Reshaping a minibinder against an archaeal cupin

The surface this binder covers belongs to a cupin type-2 domain-containing protein from Archaea. It takes in an exposed strand near the target's C-terminus and neighboring loops, where aromatic and proline rings mingle with charged side chains. All structures and binding outcomes here are computed rather than measured.

Target sequence: MFRPVLFMEPKSMLEIGEGLKEPFSPFEVCTLDDYHIIVVRFEGSYRRHRHNRDEFFYVLKGTLEIEMELEGGPEKRVLKEGQCAVVRKGVVHRTSSPDGAIIALAEHRAISYEFL

Starting binder, 63 residues: MVKVGDTFISALGQLRILRIEEEFIEDDEPRTRVVAVSNHGMLFTIILDEKGEPVEIKFIKKN

Backbone model:
């Protein structure tokens, strides 16, 4: 007998992220239609990559640097605690957090990582 | 050559190969498609090059 889950019990994404020991390994907090919300611990730099879909970032703790390869050359944005941003599909980028960060991401579950 | 049960460190953390789905040639280079799982139970389809390095990773839904 199967019964759908009608709502998610409240969770603290910050507490989840603080418990993660392995950097860059996504932890799925929940799904929302065809999207998922994941929490990731960032330490140091992440490999250059691009996605087939948009990716939303929200900084729960610490600081996240996003460097994007755009037509006019590389551009960098620095996201502080409480700030969010979107990297559009197809944009080659890399993320880094030299001092560490806990990040929430929202993205379509069919998202792919293409490494460069 | 990768095999079922192998673990490796990827850009998405440590992954363990659960199955090899396909070996094929793309742009004259050998490729291997595998299904792998993370330490948090998330599943991925991964295309590996001949050196065993990921060239593409996608999330897949756990069944």
């Amino acid at each position: 007998m199967f019964r759908p889950v009608l709502f998610m019990e409240p969770k603290s994404m910050l507490e989840i992220g603080e418990g993660l020991k392995e950097p860059f390994s996504p932890f799925e907090v929940c799904t929302l239609d065809d999207y998922h919300i994941i929490v990731v611990r960032f330490e140091g730099s992440y490999r250059r990559h691009r996605h087939n879909r948009d990716e939303f970032f929200y900084v729960l703790k610490g600081t996240l640097e996003i460097e994007m390869e755009l037509e006019g050359g590389p551009e960098k944005r620095v996201l502080k605690e409480g700030q969010c941003a979107v990297v559009r599909k197809g944009v080659v980028h890399r993320t880094s957090s030299p001092d560490g960060a806990i990040i929430a991401l929202a993205e379509h579950r069919a998202i792919s990582y293409e490494f460069l | 050559m990768v095999k079922v049960g192998d673990t490796f460190i990827s850009a998405l953390g440590q992954l363990r190969i659960l199955r090899i789905e396909e070996e094929f040639i793309e742009d004259d280079e050998p490729r291997t498609r595998v299904v792998a799982v993370s330490n948090h139970g998330m599943l991925f389809t991964i295309i590996l090059d001949e050196k065993g390095e990921p060239v593409e990773i996608k999330f897949i839904k756990k069944n």

At the start, binder V55 and I57 pair backbone to backbone with target F115 and Y113, while binder L12, M42 and F59 gather around target P26. Every swap is made in the binder, and each mutant is compared with the current lead, the best design up to that point.

Would you expect A11->P with F59->Y to help the binder engage? Loop residue A11 lies against target Y46 and F115, with a backbone hydrogen bond to Y46, and strand residue F59 meets target P26, H36, I111 and Y113. Yes, the pair is predicted to help, and becomes the lead. P11 adds target R47, Y59 keeps the same neighbors, and binder L12 gains a backbone hydrogen bond to target S25. Proline may stiffen the loop, though either swap could be responsible.

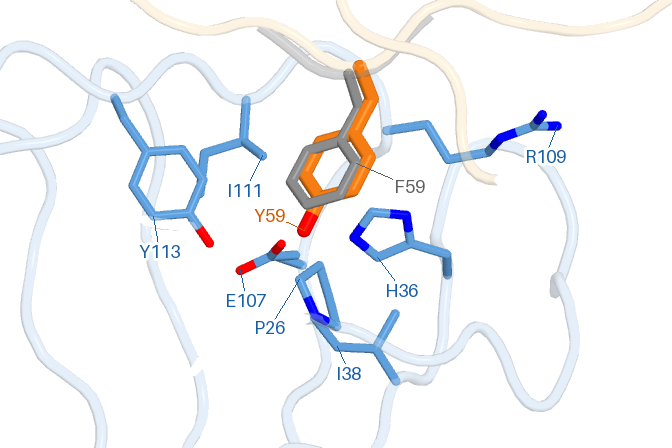
F59->Y, old side chain gray and new orange, with target residues including P26, H36, I111 and Y113 in blue. Each close-up shows one of several predicted models, with close polar atoms joined by dashes; the text counts only contacts that most of the models share.

How should E56->F rank against the current lead? E56, on the pairing strand, only grazes target S112, Y113 and F115. It ranks higher in the prediction and is kept. F56 rests on target S112, and binder Y59 trades its side-chain packing with target P26, I111 and Y113 for a hydrogen bond to target E28. A ring probably covers this strand better than a carboxylate, and phenylalanine also favors strand geometry.

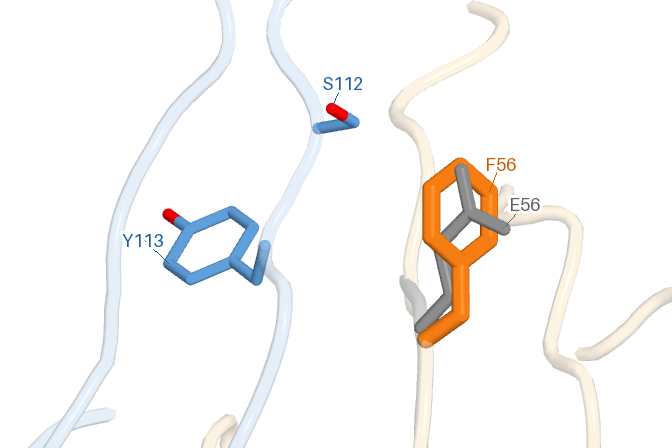
E56->F beside target S112 and Y113.

What do M42->W and K58->V do to engagement? Both are strand positions, with M42 lying across target P26, F27 and E28, and K58 against target S112. Predicted engagement is far weaker, and the mutant cannot be placed reliably. Tryptophan may be too bulky for methionine's space, but the valine could contribute too.

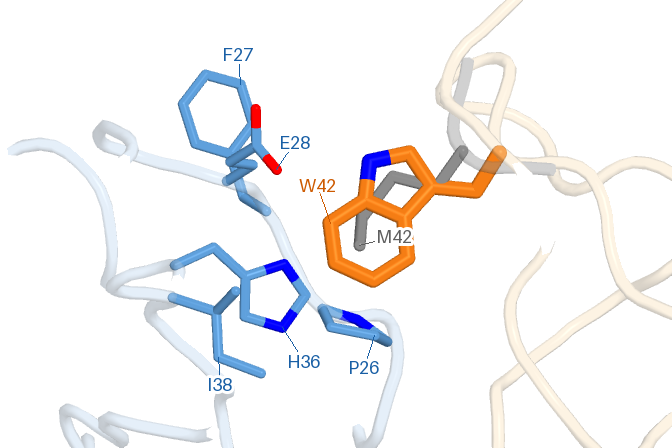
M42->W near target P26, F27 and E28.

Should P11->Y help? P11 touches target Y46, R47 and F115, and its backbone bonds to Y46. No, it is expected to hinder engagement. Y11 keeps all those contacts, so they do not explain the drop. The loop may miss proline's rigidity.

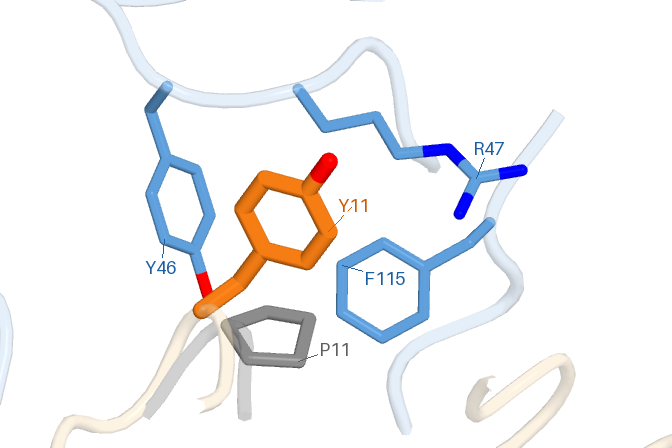
P11->Y beside target Y46, R47 and F115.

Where does a mutant with Q14->T, M42->D and F56->K rank? Q14 makes a backbone hydrogen bond to target E22, M42 spans target P26 to E28, and F56 covers target S112. It is predicted far below the lead, with no dependable binding arrangement. Aspartate would bring negative charge near target E28, and lysine removes a useful ring, so there are several suspects.

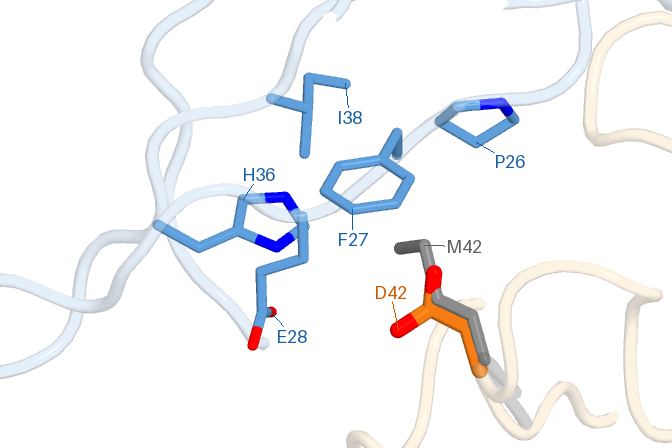
M42->D laid onto the lead's structure, near target P26, F27 and E28.

What follows from G13->K with P54->L? Both sit in loops, G13 skimming target E22, F24 and S25, and P54 skimming target R47 and F115. The prediction is much weaker engagement, with the binder's position left uncertain. Glycine may allow a turn or a close approach that lysine cannot, though the leucine is not tested separately.

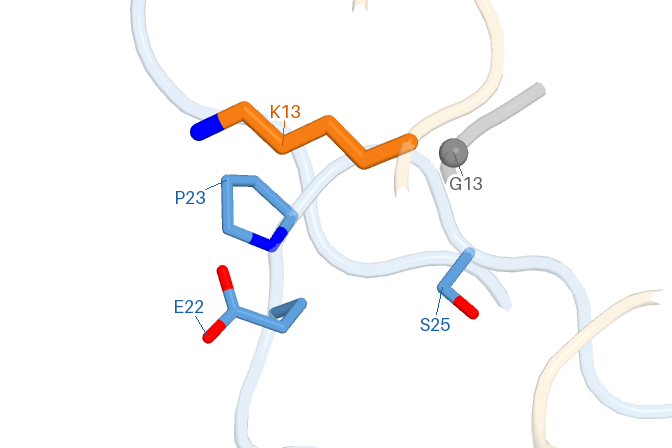
G13->K near target E22, P23 and S25.

Would P11->H with G13->R improve engagement? P11 meets target Y46, R47 and F115, while G13 lies just off target E22, F24 and S25. No, the pair should hinder it badly, and no trustworthy complex is predicted. Losing both proline and glycine may disturb the loop's shape, outweighing any attraction between arginine and target E22.

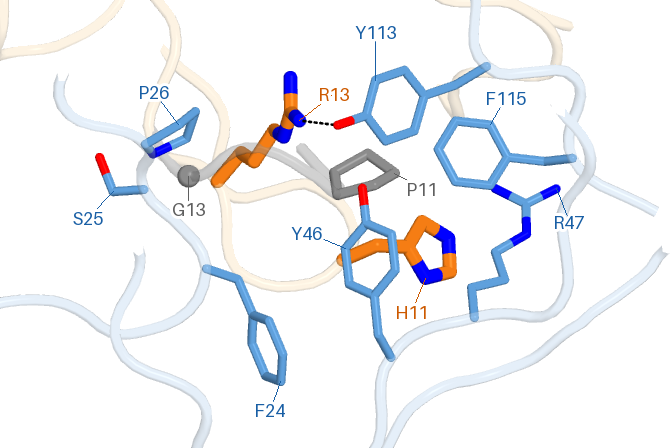
P11->H and G13->R with target F24, S25, Y46, R47 and F115.

How do G13->A, P54->I, K58->L and K62->R rank together? G13 and P54 make only glancing contact, K58 leans on target S112, and K62, near the binder's end, touches target E28 and bonds to its backbone. They fall far below the lead in the prediction, without a settled placement. Even alanine may be too much at position 13, but four simultaneous swaps cannot establish that.

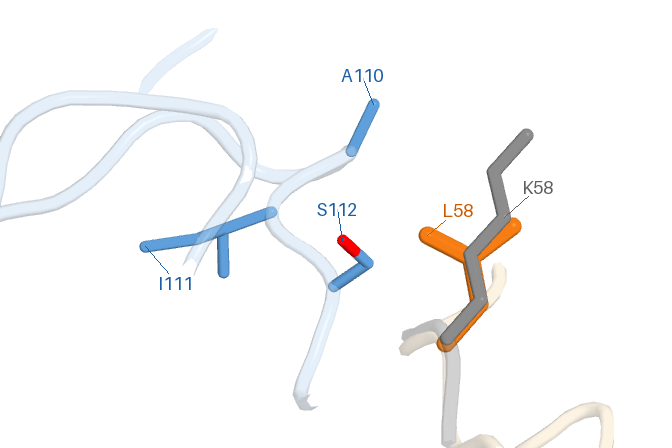
K58->L beside target A110, I111 and S112.

What is the consequence of P11->A, I25->E and Y59->F? P11 touches target Y46, R47 and F115, and binder I25 has no lasting target contact. Y59 meets target H36 and R109, pairs with the backbone of target I111 and hydrogen-bonds to target E28. Engagement is probably weaker. A11 loses target R47, and F59, lacking a hydroxyl, loses the E28 bond. This supports the earlier proline and tyrosine as a pair, although E25 may also matter.

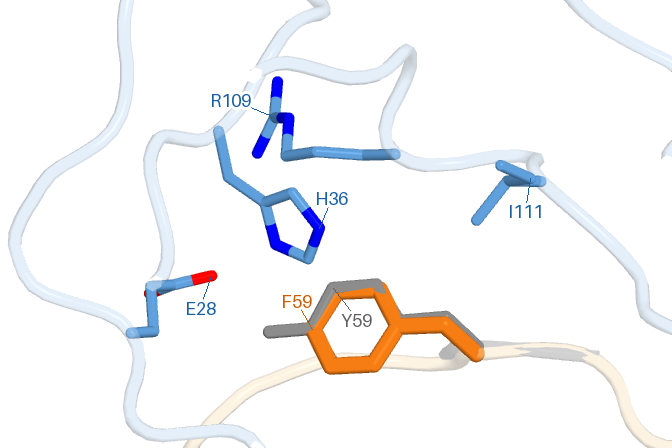
Y59->F with target E28, H36, R109 and I111.

Would you expect I20->V, S38->N and P54->A to help? Binder I20 makes no steady contact, strand residue S38 just reaches target S25, and P54 brushes target R47 and F115. Yes, they should help, and all three are carried forward. N38 hydrogen-bonds to the backbone of target P26, while V20 and A54 add no contacts and binder L12 loses its bond to target S25. The longer reach of the amide is a plausible, unproven cause.

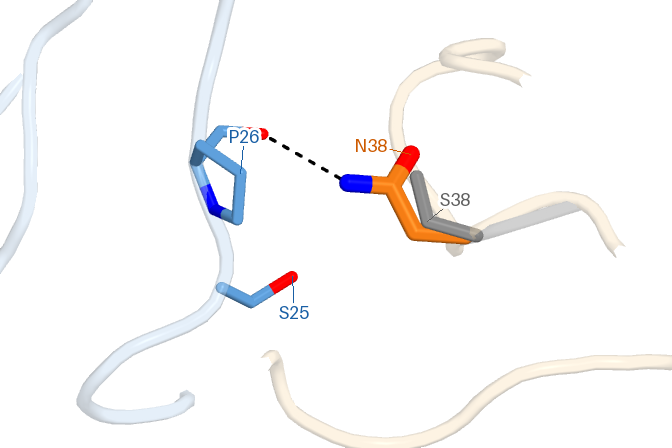
S38->N beside target S25 and P26.

How should P11->F, Q14->N, A54->V and K58->L be ranked? The backbones of P11 and Q14 bond to target Y46 and E22 respectively, A54 grazes target R47 and F115, and K58 touches target S112. The computed ranking is far below the lead. N14 keeps its bond, V54 meets target F115 and L58 adds target A110. However, F11 loses the Y46 bond despite reaching target R47, and binder Y59 loses its links to target E28, R109 and I111. The added packing apparently cannot replace those anchors.

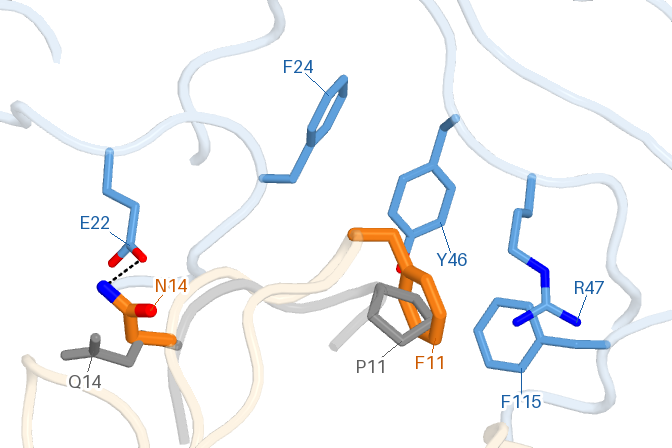
P11->F and Q14->N with target E22, Y46, R47 and F115.

What happens to engagement with M42->D and K62->Y? M42 covers target P26, F27 and E28, and K62 holds the backbone of that same E28. It is predicted to weaken sharply. D42 gives up methionine's packing and sits close to the like charge of target E28, while Y62 only brushes target R109. Binder N38 and Y59 also lose their bonds to target P26 and E28. Repulsion and lost packing are likely contributors.

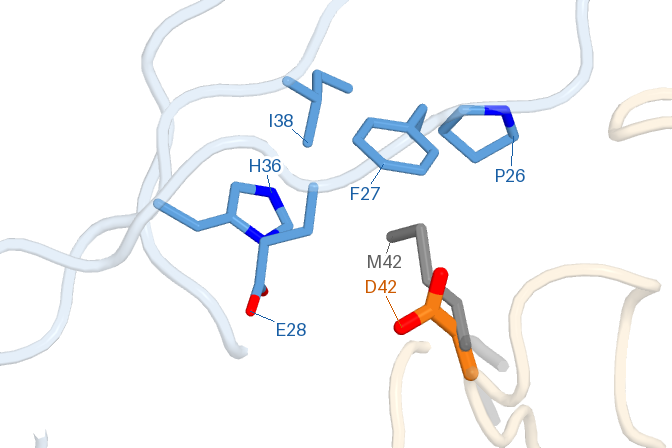
M42->D with target P26, F27 and E28.

Do Q14->H and N38->Q help the binder? Q14 bonds through its backbone to target E22, and N38 to the backbone of target P26. No, predicted engagement is about the same, and the lead stays. Both bonds survive, H14 adds packing and hydrogen bonding with target E22, and Q38 bonds to target S25, though binder H40 slips off S25. These positions seem to accept more than one polar side chain, without extra bonds guaranteeing a gain.

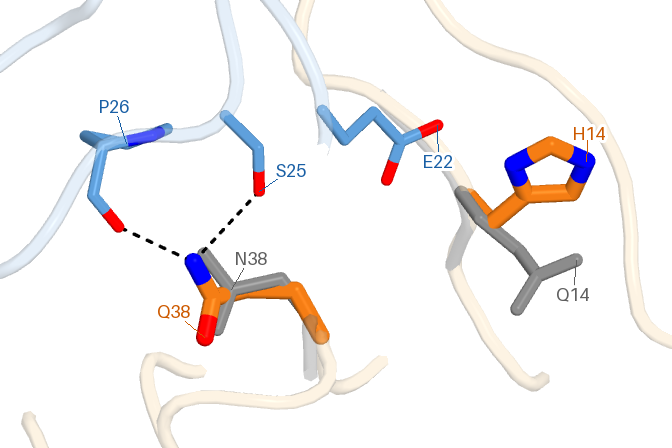
Q14->H and N38->Q with target E22, S25 and P26.

Where do L12->Y, N38->Q and M42->F place the binder? Loop residue L12 rests against target Y113, N38 bonds to target P26, and M42 covers target P26 to E28. The mutant is predicted far below the lead and finds no reliable fit. Since Q38 was tolerated alongside H14, crowding by one or both new rings is the likelier cause.

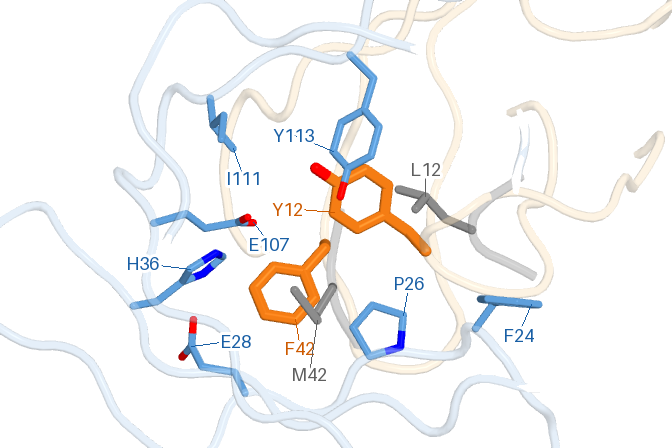
L12->Y and M42->F with target F24, P26, E28 and Y113.

What should come of L12->D, M42->G and F56->L? The old residues contact target Y113, the stretch from P26 to E28, and S112, respectively. Engagement is expected to be far weaker, and the modelled placement is unreliable. Aspartate puts charge among target rings, glycine removes a packing side chain, and leucine replaces a useful aromatic, so any could contribute.

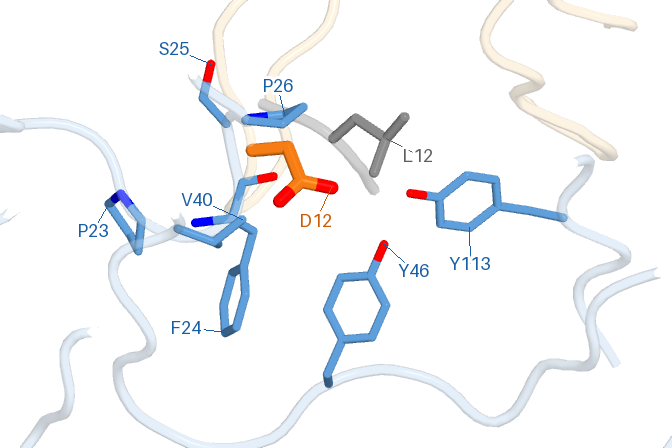
L12->D laid onto the lead's structure, near target F24, P26, Y46 and Y113.

Would Q14->T, L15->Q, I17->V and K61->P help? Q14 has its backbone bond to target E22, while L15, I17 and loop residue K61 have no persistent target contact. Yes, they are predicted to help, and form the new lead. T14 adds a side-chain bond to target E22, P61 settles against target R109 and A110, and Q15 and V17 stay clear. Binder N38, N39 and M42 gain target S25, E22 and I38 respectively, although Y59 lets go of target E28 and R109. Threonine's hydroxyl suits a carboxylate, and proline removes a positive charge near arginine, but neither is isolated.

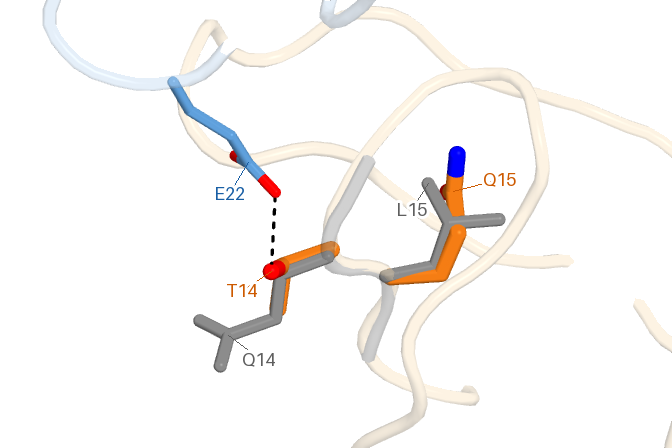
Q14->T and L15->Q with target E22.

How does L12->I with P61->A rank? L12 touches target P26 and Y113, and P61 touches target R109 and A110. The prediction puts it below the lead. I12 keeps only target Y113, and A61 loses steady contact. The gains at binder N38, N39 and M42 vanish, while Y59 recovers target E28 and R109. This suggests that leucine's shape, proline's ring or both help seat the binder.

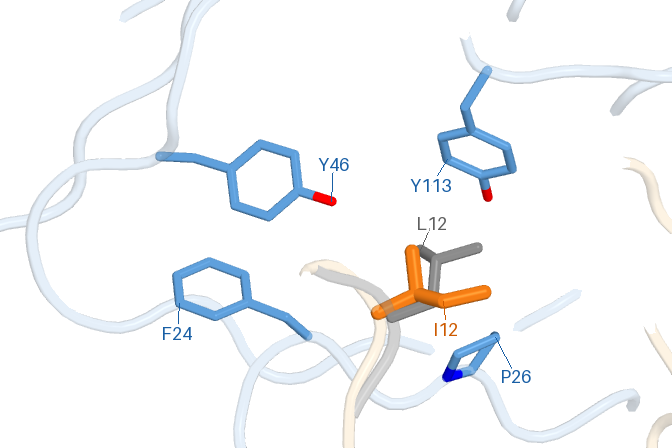
L12->I with target F24, P26, Y46 and Y113.

What does A54->Q do to engagement? In this lead, A54 makes a backbone hydrogen bond to target R47. Engagement is probably weaker. Q54 keeps that bond, so the contacts offer no explanation. A small residue may simply suit this loop.

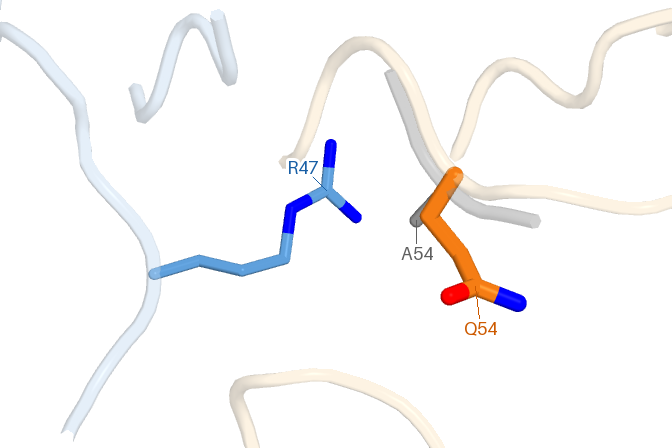
A54->Q beside target R47.

Would you expect M42->I to help? M42 now touches target P26, F27, E28 and I38. No, predicted engagement seems unaffected, and methionine stays. I42 retains only target P26 and F27, suggesting that nonpolar cover of those residues is this position's main job.

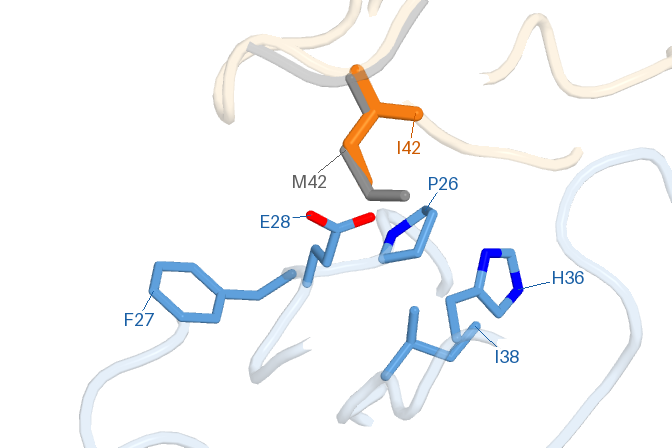
M42->I with target P26, F27, E28 and I38.

The best design overall carries A11->P, Q14->T, L15->Q, I17->V, I20->V, S38->N, P54->A, E56->F, F59->Y and K61->P. It is predicted to bind far better than the start, with a confidently modelled interface.

Final sequence: MVKVGDTFISPLGTQRVLRVEEEFIEDDEPRTRVVAVNNHGMLFTIILDEKGEAVFIKYIPKN

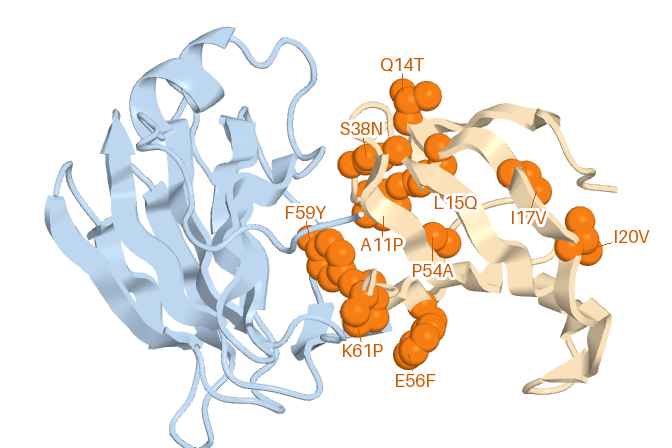
The final complex, with the target pale blue, the binder pale orange and side chains that differ from the start as orange spheres.

The predictions favor a binder that pairs binder V55, I57 and Y59 with the backbone of target F115, Y113 and I111, and places an aromatic ring at position 56 over target S112. Around target P26, they favor medium-sized nonpolar side chains, leucine at binder position 12 and methionine or isoleucine at 42. Polar groups suit the rim, with threonine at binder 14 facing target E22 and an amide at binder 38 facing target S25 and P26. The favored loops have proline at 11 beside target Y46 and F115, glycine at 13, alanine at 54, and proline at 61 against target R109 and A110.

On their own, tyrosine at binder 11 and glutamine at 54 are predicted to weaken binding. The predictions also argue against replacing binder G13, putting an acid or an aromatic ring at 12 or 42, or stripping 42 down to glycine, although those warnings come from mutants with several swaps.